Interviewer: This site on a STAS domain-containing protein from an Actinomycetes bacterium mixes greasy side chains with acidic ones, across a helix and neighboring strands. How can a nanobody cover the former while satisfying the latter?

The target sequence is: MDTPAVELVVVDGQPAVRGECDLSSAADIEAFLSAFTGRTVEVDLSGVTFIDSSGLKAFLHARRRDPELRIVEPSAAVERLLRMTGTYDYLVHGTIDEDI

The starting nanobody is: QVQLQESGGGSVQAGGSLKLSCAASGRTFRLLSVGWFRQAPGQDREFVATISKDGSTNYADSVKGRFTISRDNAKNTGYLQMNSLKPEDTAVYYCAASWEYLTTRPSDYHYWGQGTQVTVSS

Structure prediction before any mutation:
Amino acid sequence: MDTPAVELVVVDGQPAVRGECDLSSAADIEAFLSAFTGRTVEVDLSGVTFIDSSGLKAFLHARRRDPELRIVEPSAAVERLLRMTGTYDYLVHGTIDEDI
Amino acid sequence: QVQLQESGGGSVQAGGSLKLSCAASGRTFRLLSVGWFRQAPGQDREFVATISKDGSTNYADSVKGRFTISRDNAKNTGYLQMNSLKPEDTAVYYCAASWEYLTTRPSDYHYWGQGTQVTVSS
């Protein structure tokens, strides 16, 4: 029973989030992403197993603070939520046509 | 924001020991790697040791076998036990923290303390 709810790591200079992005992890995710502001940031979300609106808010807040932030390699759970909420192009491609 | 404060520096005779502490503020200490660097006058910062959130460690060759890095997440504190000190260990010692795993490069460290002086006399 040693499965962490969220894992926040850097691999070869690239930040990655793994596990569950929800209300319990959102503040830690925001703190993590804030360490990378002021530069192009590609955040690997291939390891995200669950994400809800609270988790998504962490990424939207980070994107607002850093217009260069992008999600790369979104997992199926991430992609589904981003498409359902209309934020996919905004967070993955950097398209400025969504204001949340 | 993580803030780091070193303590435990001072003067010691060669062959002696010191234990440095790095007290962290903020909620994310347990998620970070902790590193120690040192800088003598006129030199660049030199990597000393790092410990990851899972307890894995890496040491500079010049300190292996003499220095031990550790951490206590309950106290939000990292430590550097320095044994068999030599005059060449004289420097300002800096605590640093990073989201990057076990890195030895100062540019990969996201948070820094102000430094504590260690002086080892012959």

Designer: Initially, its CDR1 residues R27 and R30 form salt bridges with target D28. In CDR3, W99 rests against target L8 and F32, E100 against V10, and H110 against A35 and F36. Numbering is sequential along each chain, not an antibody scheme. All structures and binding effects here are computed, and none has been tested experimentally.

Interviewer: What happens in the first step, with E100I and Y111S in CDR3?

Designer: Predicted affinity decreases. Originally E100 lies against target V10, while Y111 grazes A31 and A35. The variant has no reliable pose, and neither mutation can be blamed individually.

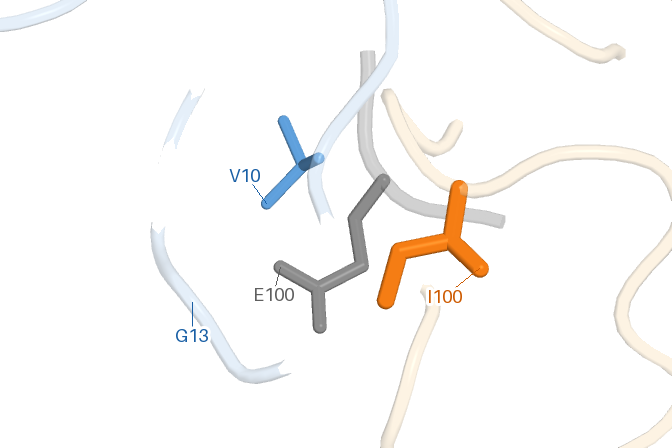
E100I near target V10 and G13, with the old side chain gray, the new one orange and target residues blue. Only one of the repeated predictions is pictured each time, with dashes for its possible hydrogen bonds; a bond that most other predictions lack is treated as absent in the text.

Interviewer: And V34I, in CDR1?

Designer: Predicted affinity is essentially unchanged. Neither side chain keeps contact with the target. Binder R30 loses its salt bridge to target D28, with no evident net cost. The starting design stays.

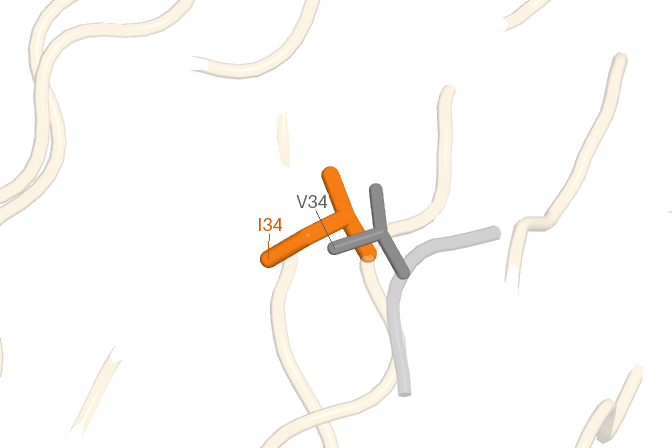
V34I, with no target residue near enough to draw.

Interviewer: What about Y111W?

Designer: It decreases predicted affinity. The tyrosine only brushes target A31 and A35, and tryptophan yields no dependable pose. The larger ring may fit poorly beside the helix, but that is a guess.

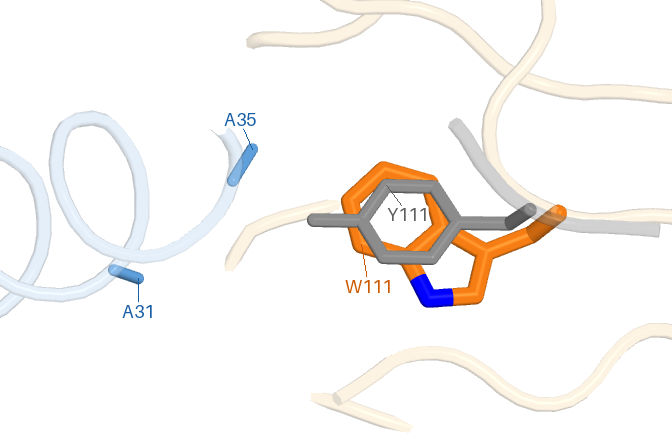
Y111W beside target A31 and A35.

Interviewer: How does L31Y in CDR1 fare?

Designer: Predicted affinity increases, making this the best design so far. Leucine hardly reaches target L8 and D28. Tyrosine packs against P4, V6, L8 and D28, and hydrogen-bonds to D28. A ring tipped with a hydroxyl plausibly suits a greasy patch bordered by an acid. Elsewhere, binder R30 gains contact with P4 and K53 forms a salt bridge with E7, while H110 leaves A35.

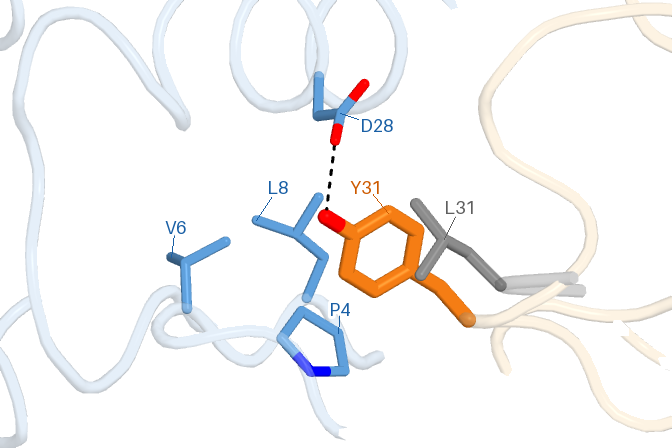
L31Y among target P4, V6, L8 and D28.

Interviewer: What does adding T28V and E100S do?

Designer: The pair increases predicted affinity, and both carry forward. In CDR1, threonine skims target D28 and A31, whereas valine packs against D28. Serine gives up glutamate's packing on V10 and its hydrogen bond to the G13 backbone, keeping just a light touch on V10. Binder H110 also settles against F36. Either mutation could be responsible.

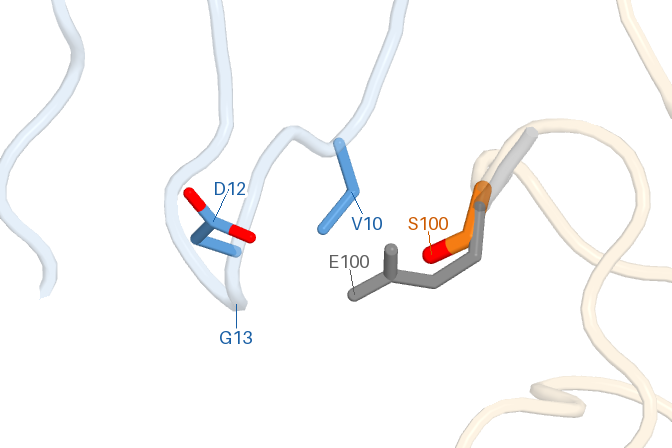
E100S near target V10, D12 and G13.

Interviewer: Then K53R in CDR2, with L102G in CDR3?

Designer: Predicted affinity increases, and this becomes the best design so far. Lysine's salt bridge to target E7 gives way to arginine hydrogen-bonding to the L8 backbone and lying against V9. Position 102 has no lasting contact before or after, but neighboring Y101 now hydrogen-bonds to E7 and packs on V9. Glycine may let the loop adjust, though the two effects are not separated.

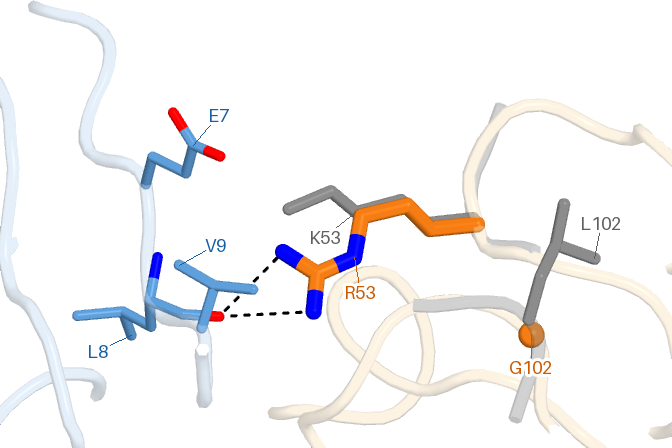
K53R and L102G, with target E7, L8 and V9.

Interviewer: Suppose that design takes Y31L and R53Y.

Designer: Predicted affinity decreases sharply, and no credible pose emerges. The pair removes both the tyrosine bonded to target D28 and the arginine bonded to the L8 backbone, so either loss could matter.

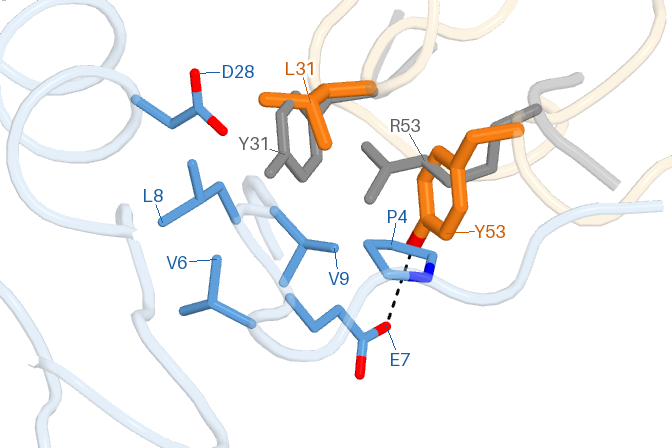
Y31L and R53Y near target V6, E7, L8, V9 and D28.

Interviewer: And Y31I with R53K?

Designer: Again there is a large decrease in predicted affinity, with the pose unresolved. Isoleucine cannot hydrogen-bond to target D28 through its side chain. Lysine retains the positive charge at 53, but that does not rescue this combination.

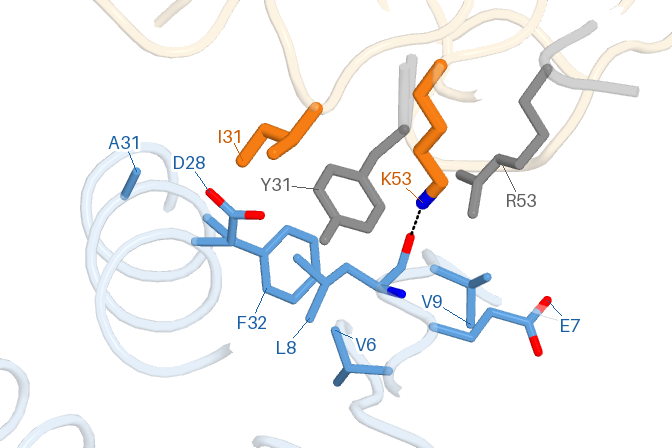
Y31I and R53K near target V6, L8, V9 and D28.

Interviewer: What of Y31G plus Y101F?

Designer: Predicted affinity decreases steeply. Glycine removes the ring covering target V6 and L8, and phenylalanine lacks the hydroxyl that presumably bonds to E7. Without a trustworthy pose, their shares are unknown.

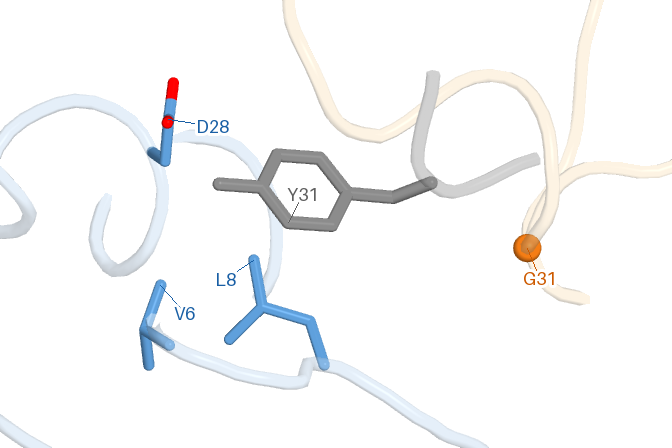
Y31G beside target V6, L8 and D28.

Interviewer: How about Y31L with Y101R?

Designer: A large decrease in predicted affinity follows. Arginine could in principle pair with target E7, the old partner of Y101, but no convincing pose forms. Since Y31 goes too, this says little about arginine itself.

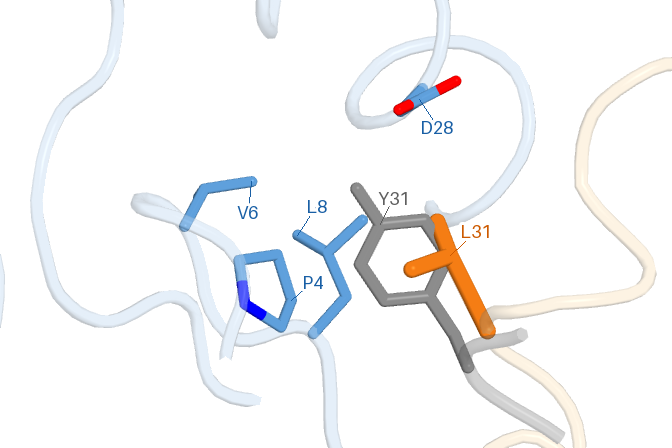
Y31L with target P4, V6, L8 and D28.

Interviewer: And Y31V together with W99L?

Designer: Predicted affinity decreases greatly. By now binder W99 spans target L8, V10, F32 and F36, and makes a backbone-to-backbone hydrogen bond with V10. Both replacements are smaller and probably cover less of the greasy surface, although the variant's placement is uncertain.

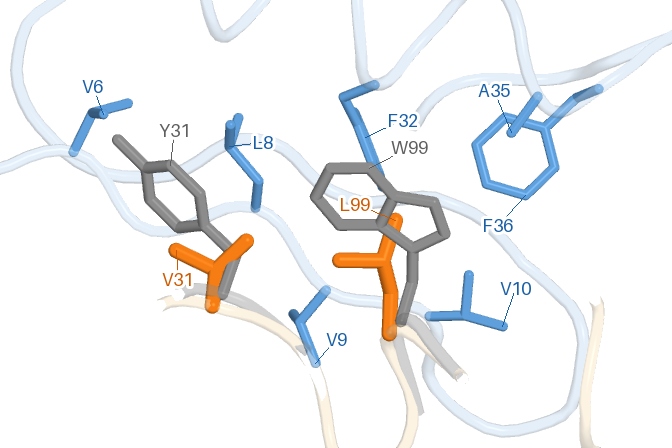
W99L and Y31V laid onto the earlier design's pose, near target V6, L8, V10, F32 and F36.

Interviewer: What comes of Y31L with R53W?

Designer: This step decreases predicted affinity markedly. Leucine keeps only the packing on target D28, while tryptophan touches V9 without arginine's bond to the L8 backbone. Binder V28 packs on D28, but W99 loses F36, and Y101 loses both E7 and V9. The disruption seems to spread into CDR3.

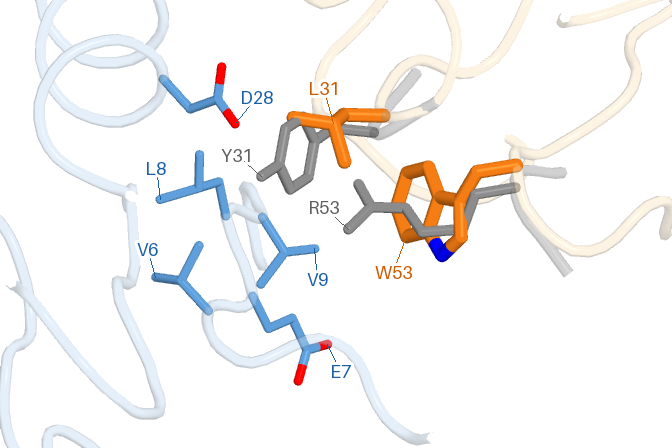
Y31L and R53W near target V6, E7, L8, V9 and D28.

Interviewer: What about R53Q and S100M?

Designer: Predicted affinity decreases. Glutamine loses the bond to the target L8 backbone and scarcely meets V9. Methionine packs on V10 more than serine does, and binder Y101 gains a hydrogen bond to target R18, but those gains apparently fall short.

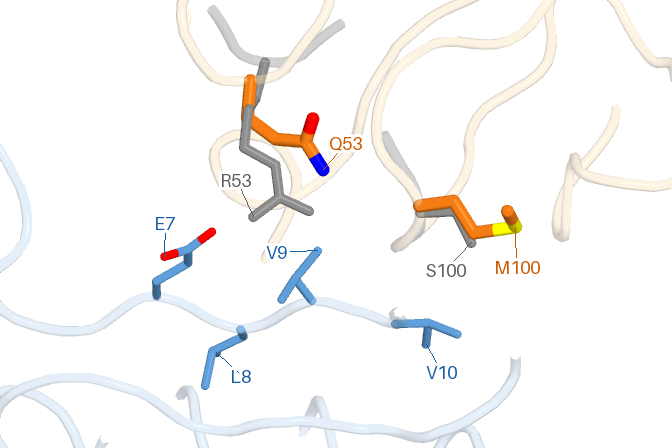
R53Q and S100M along target E7, L8, V9 and V10.

Interviewer: And S100I alone?

Designer: That decreases predicted affinity. Isoleucine packs on target V10, and binder V28 on D28. However, W99 loses its packing and backbone bond with V10, and R53 slips off V9. A bulkier residue at 100 may gain its own contact at its neighbor's expense.

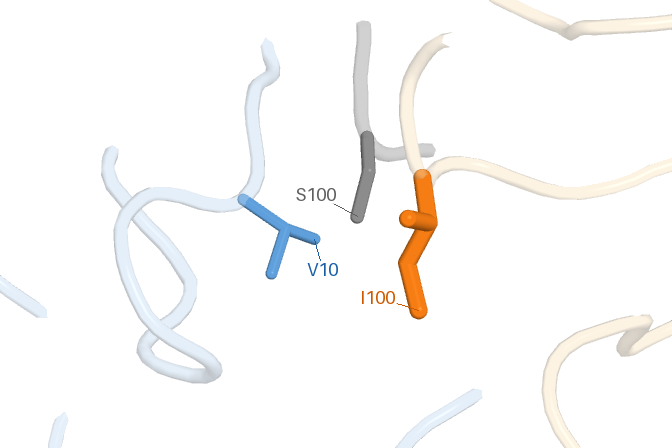
S100I beside target V10.

Interviewer: What does R27E do?

Designer: It sharply decreases predicted affinity. Arginine lies against target A27 and forms a salt bridge with D28. Glutamate leaves no reliable pose, plausibly because like charges would now face each other.

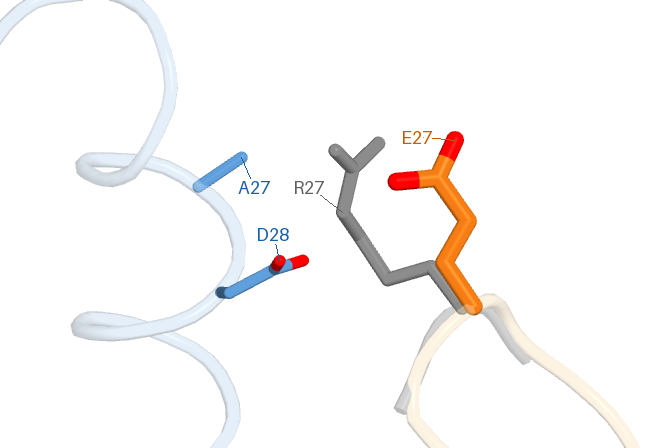
R27E laid onto the earlier design's pose, near target A27 and D28.

Interviewer: And Y31L by itself?

Designer: The decrease in predicted affinity is large. Leucine still touches target D28 but loses the hydrogen bond and the packing on V6 and L8, while binder R53 loses V9. This isolates the value of Y31, whose removal could account for much of the decline in the earlier pairs that replace it.

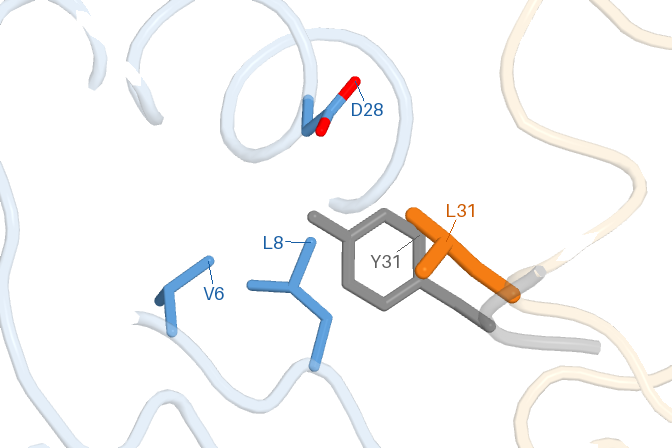
Y31L against target V6, L8 and D28.

Interviewer: How do R53W and Y101T fare?

Designer: Predicted affinity decreases substantially. Tryptophan leans on target E7 in place of arginine's contacts with L8 and V9. Threonine makes no lasting contact, forfeiting tyrosine's hold on E7 and V9. Binder R27 picks up A31, but the weakened grip on the strand likely outweighs that.

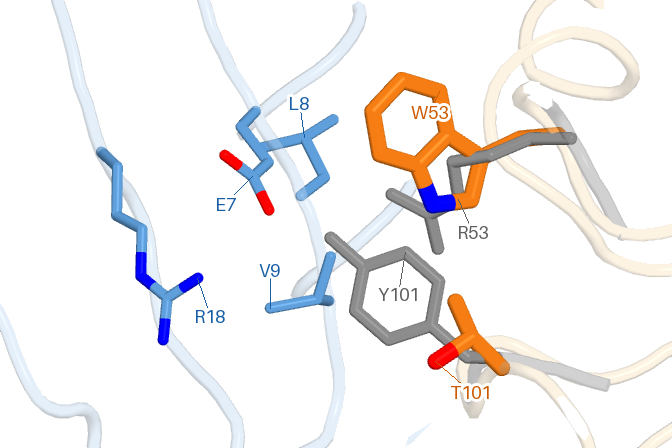
R53W and Y101T near target E7, L8, V9 and R18.

Interviewer: And R27K with V28P?

Designer: Predicted affinity shows a steep decrease. Lysine merely grazes target D28, losing the salt bridge and the packing on A27. Proline loses valine's light contact with D28 and A31. Lysine's shorter reach or a proline-altered loop could be the cause.

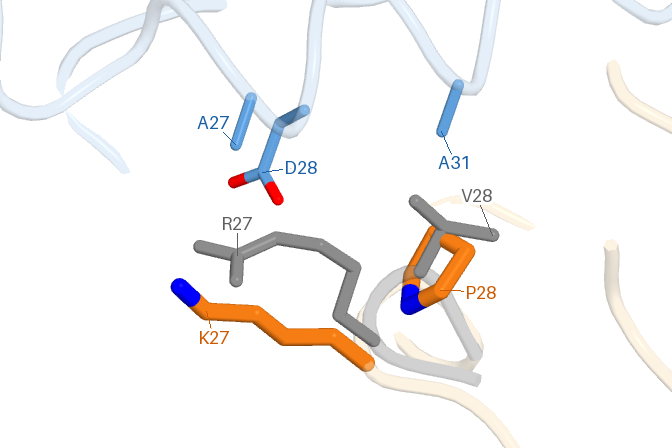
R27K and V28P near target A27, D28 and A31.

Interviewer: Which design comes out best overall?

Designer: The one from step six, carrying T28V, L31Y, K53R, E100S and L102G. Its predicted affinity is far above the starting design's, though confidence in the modeled interface is only moderate.

Its sequence is: QVQLQESGGGSVQAGGSLKLSCAASGRVFRYLSVGWFRQAPGQDREFVATISRDGSTNYADSVKGRFTISRDNAKNTGYLQMNSLKPEDTAVYYCAASWSYGTTRPSDYHYWGQGTQVTVSS

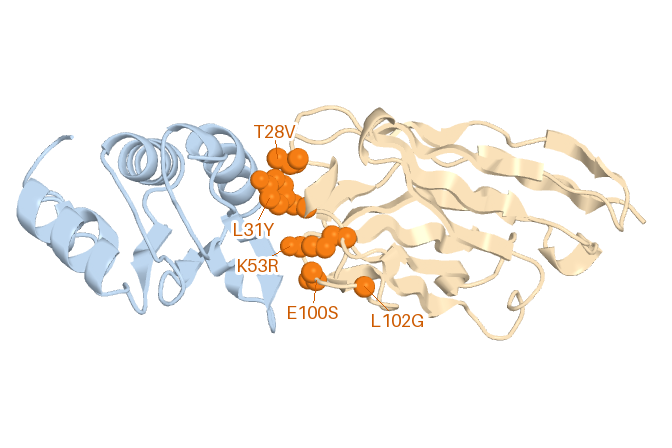
The final complex, with the target pale blue, the binder pale orange and side chains differing from the start as orange spheres.

Interviewer: So what does this target want from a binder?

Designer: The predictions favor surrounding target D28 with arginines at binder positions 27 and 30 and a tyrosine at 31, whose ring also covers V6 and L8. They favor keeping W99 across L8, V10, F32 and F36, with R53 and Y101 hydrogen-bonding along the strand at L8 and E7. Support is most direct for Y31 and R27; R53, W99 and Y101 change only in pairs, and R30 is never mutated. The predictions disfavor an acid at 27, small or aliphatic side chains at 31, tryptophan at 111, and hydrophobic bulk at 100, where a small serine appears to leave W99's backbone bond intact.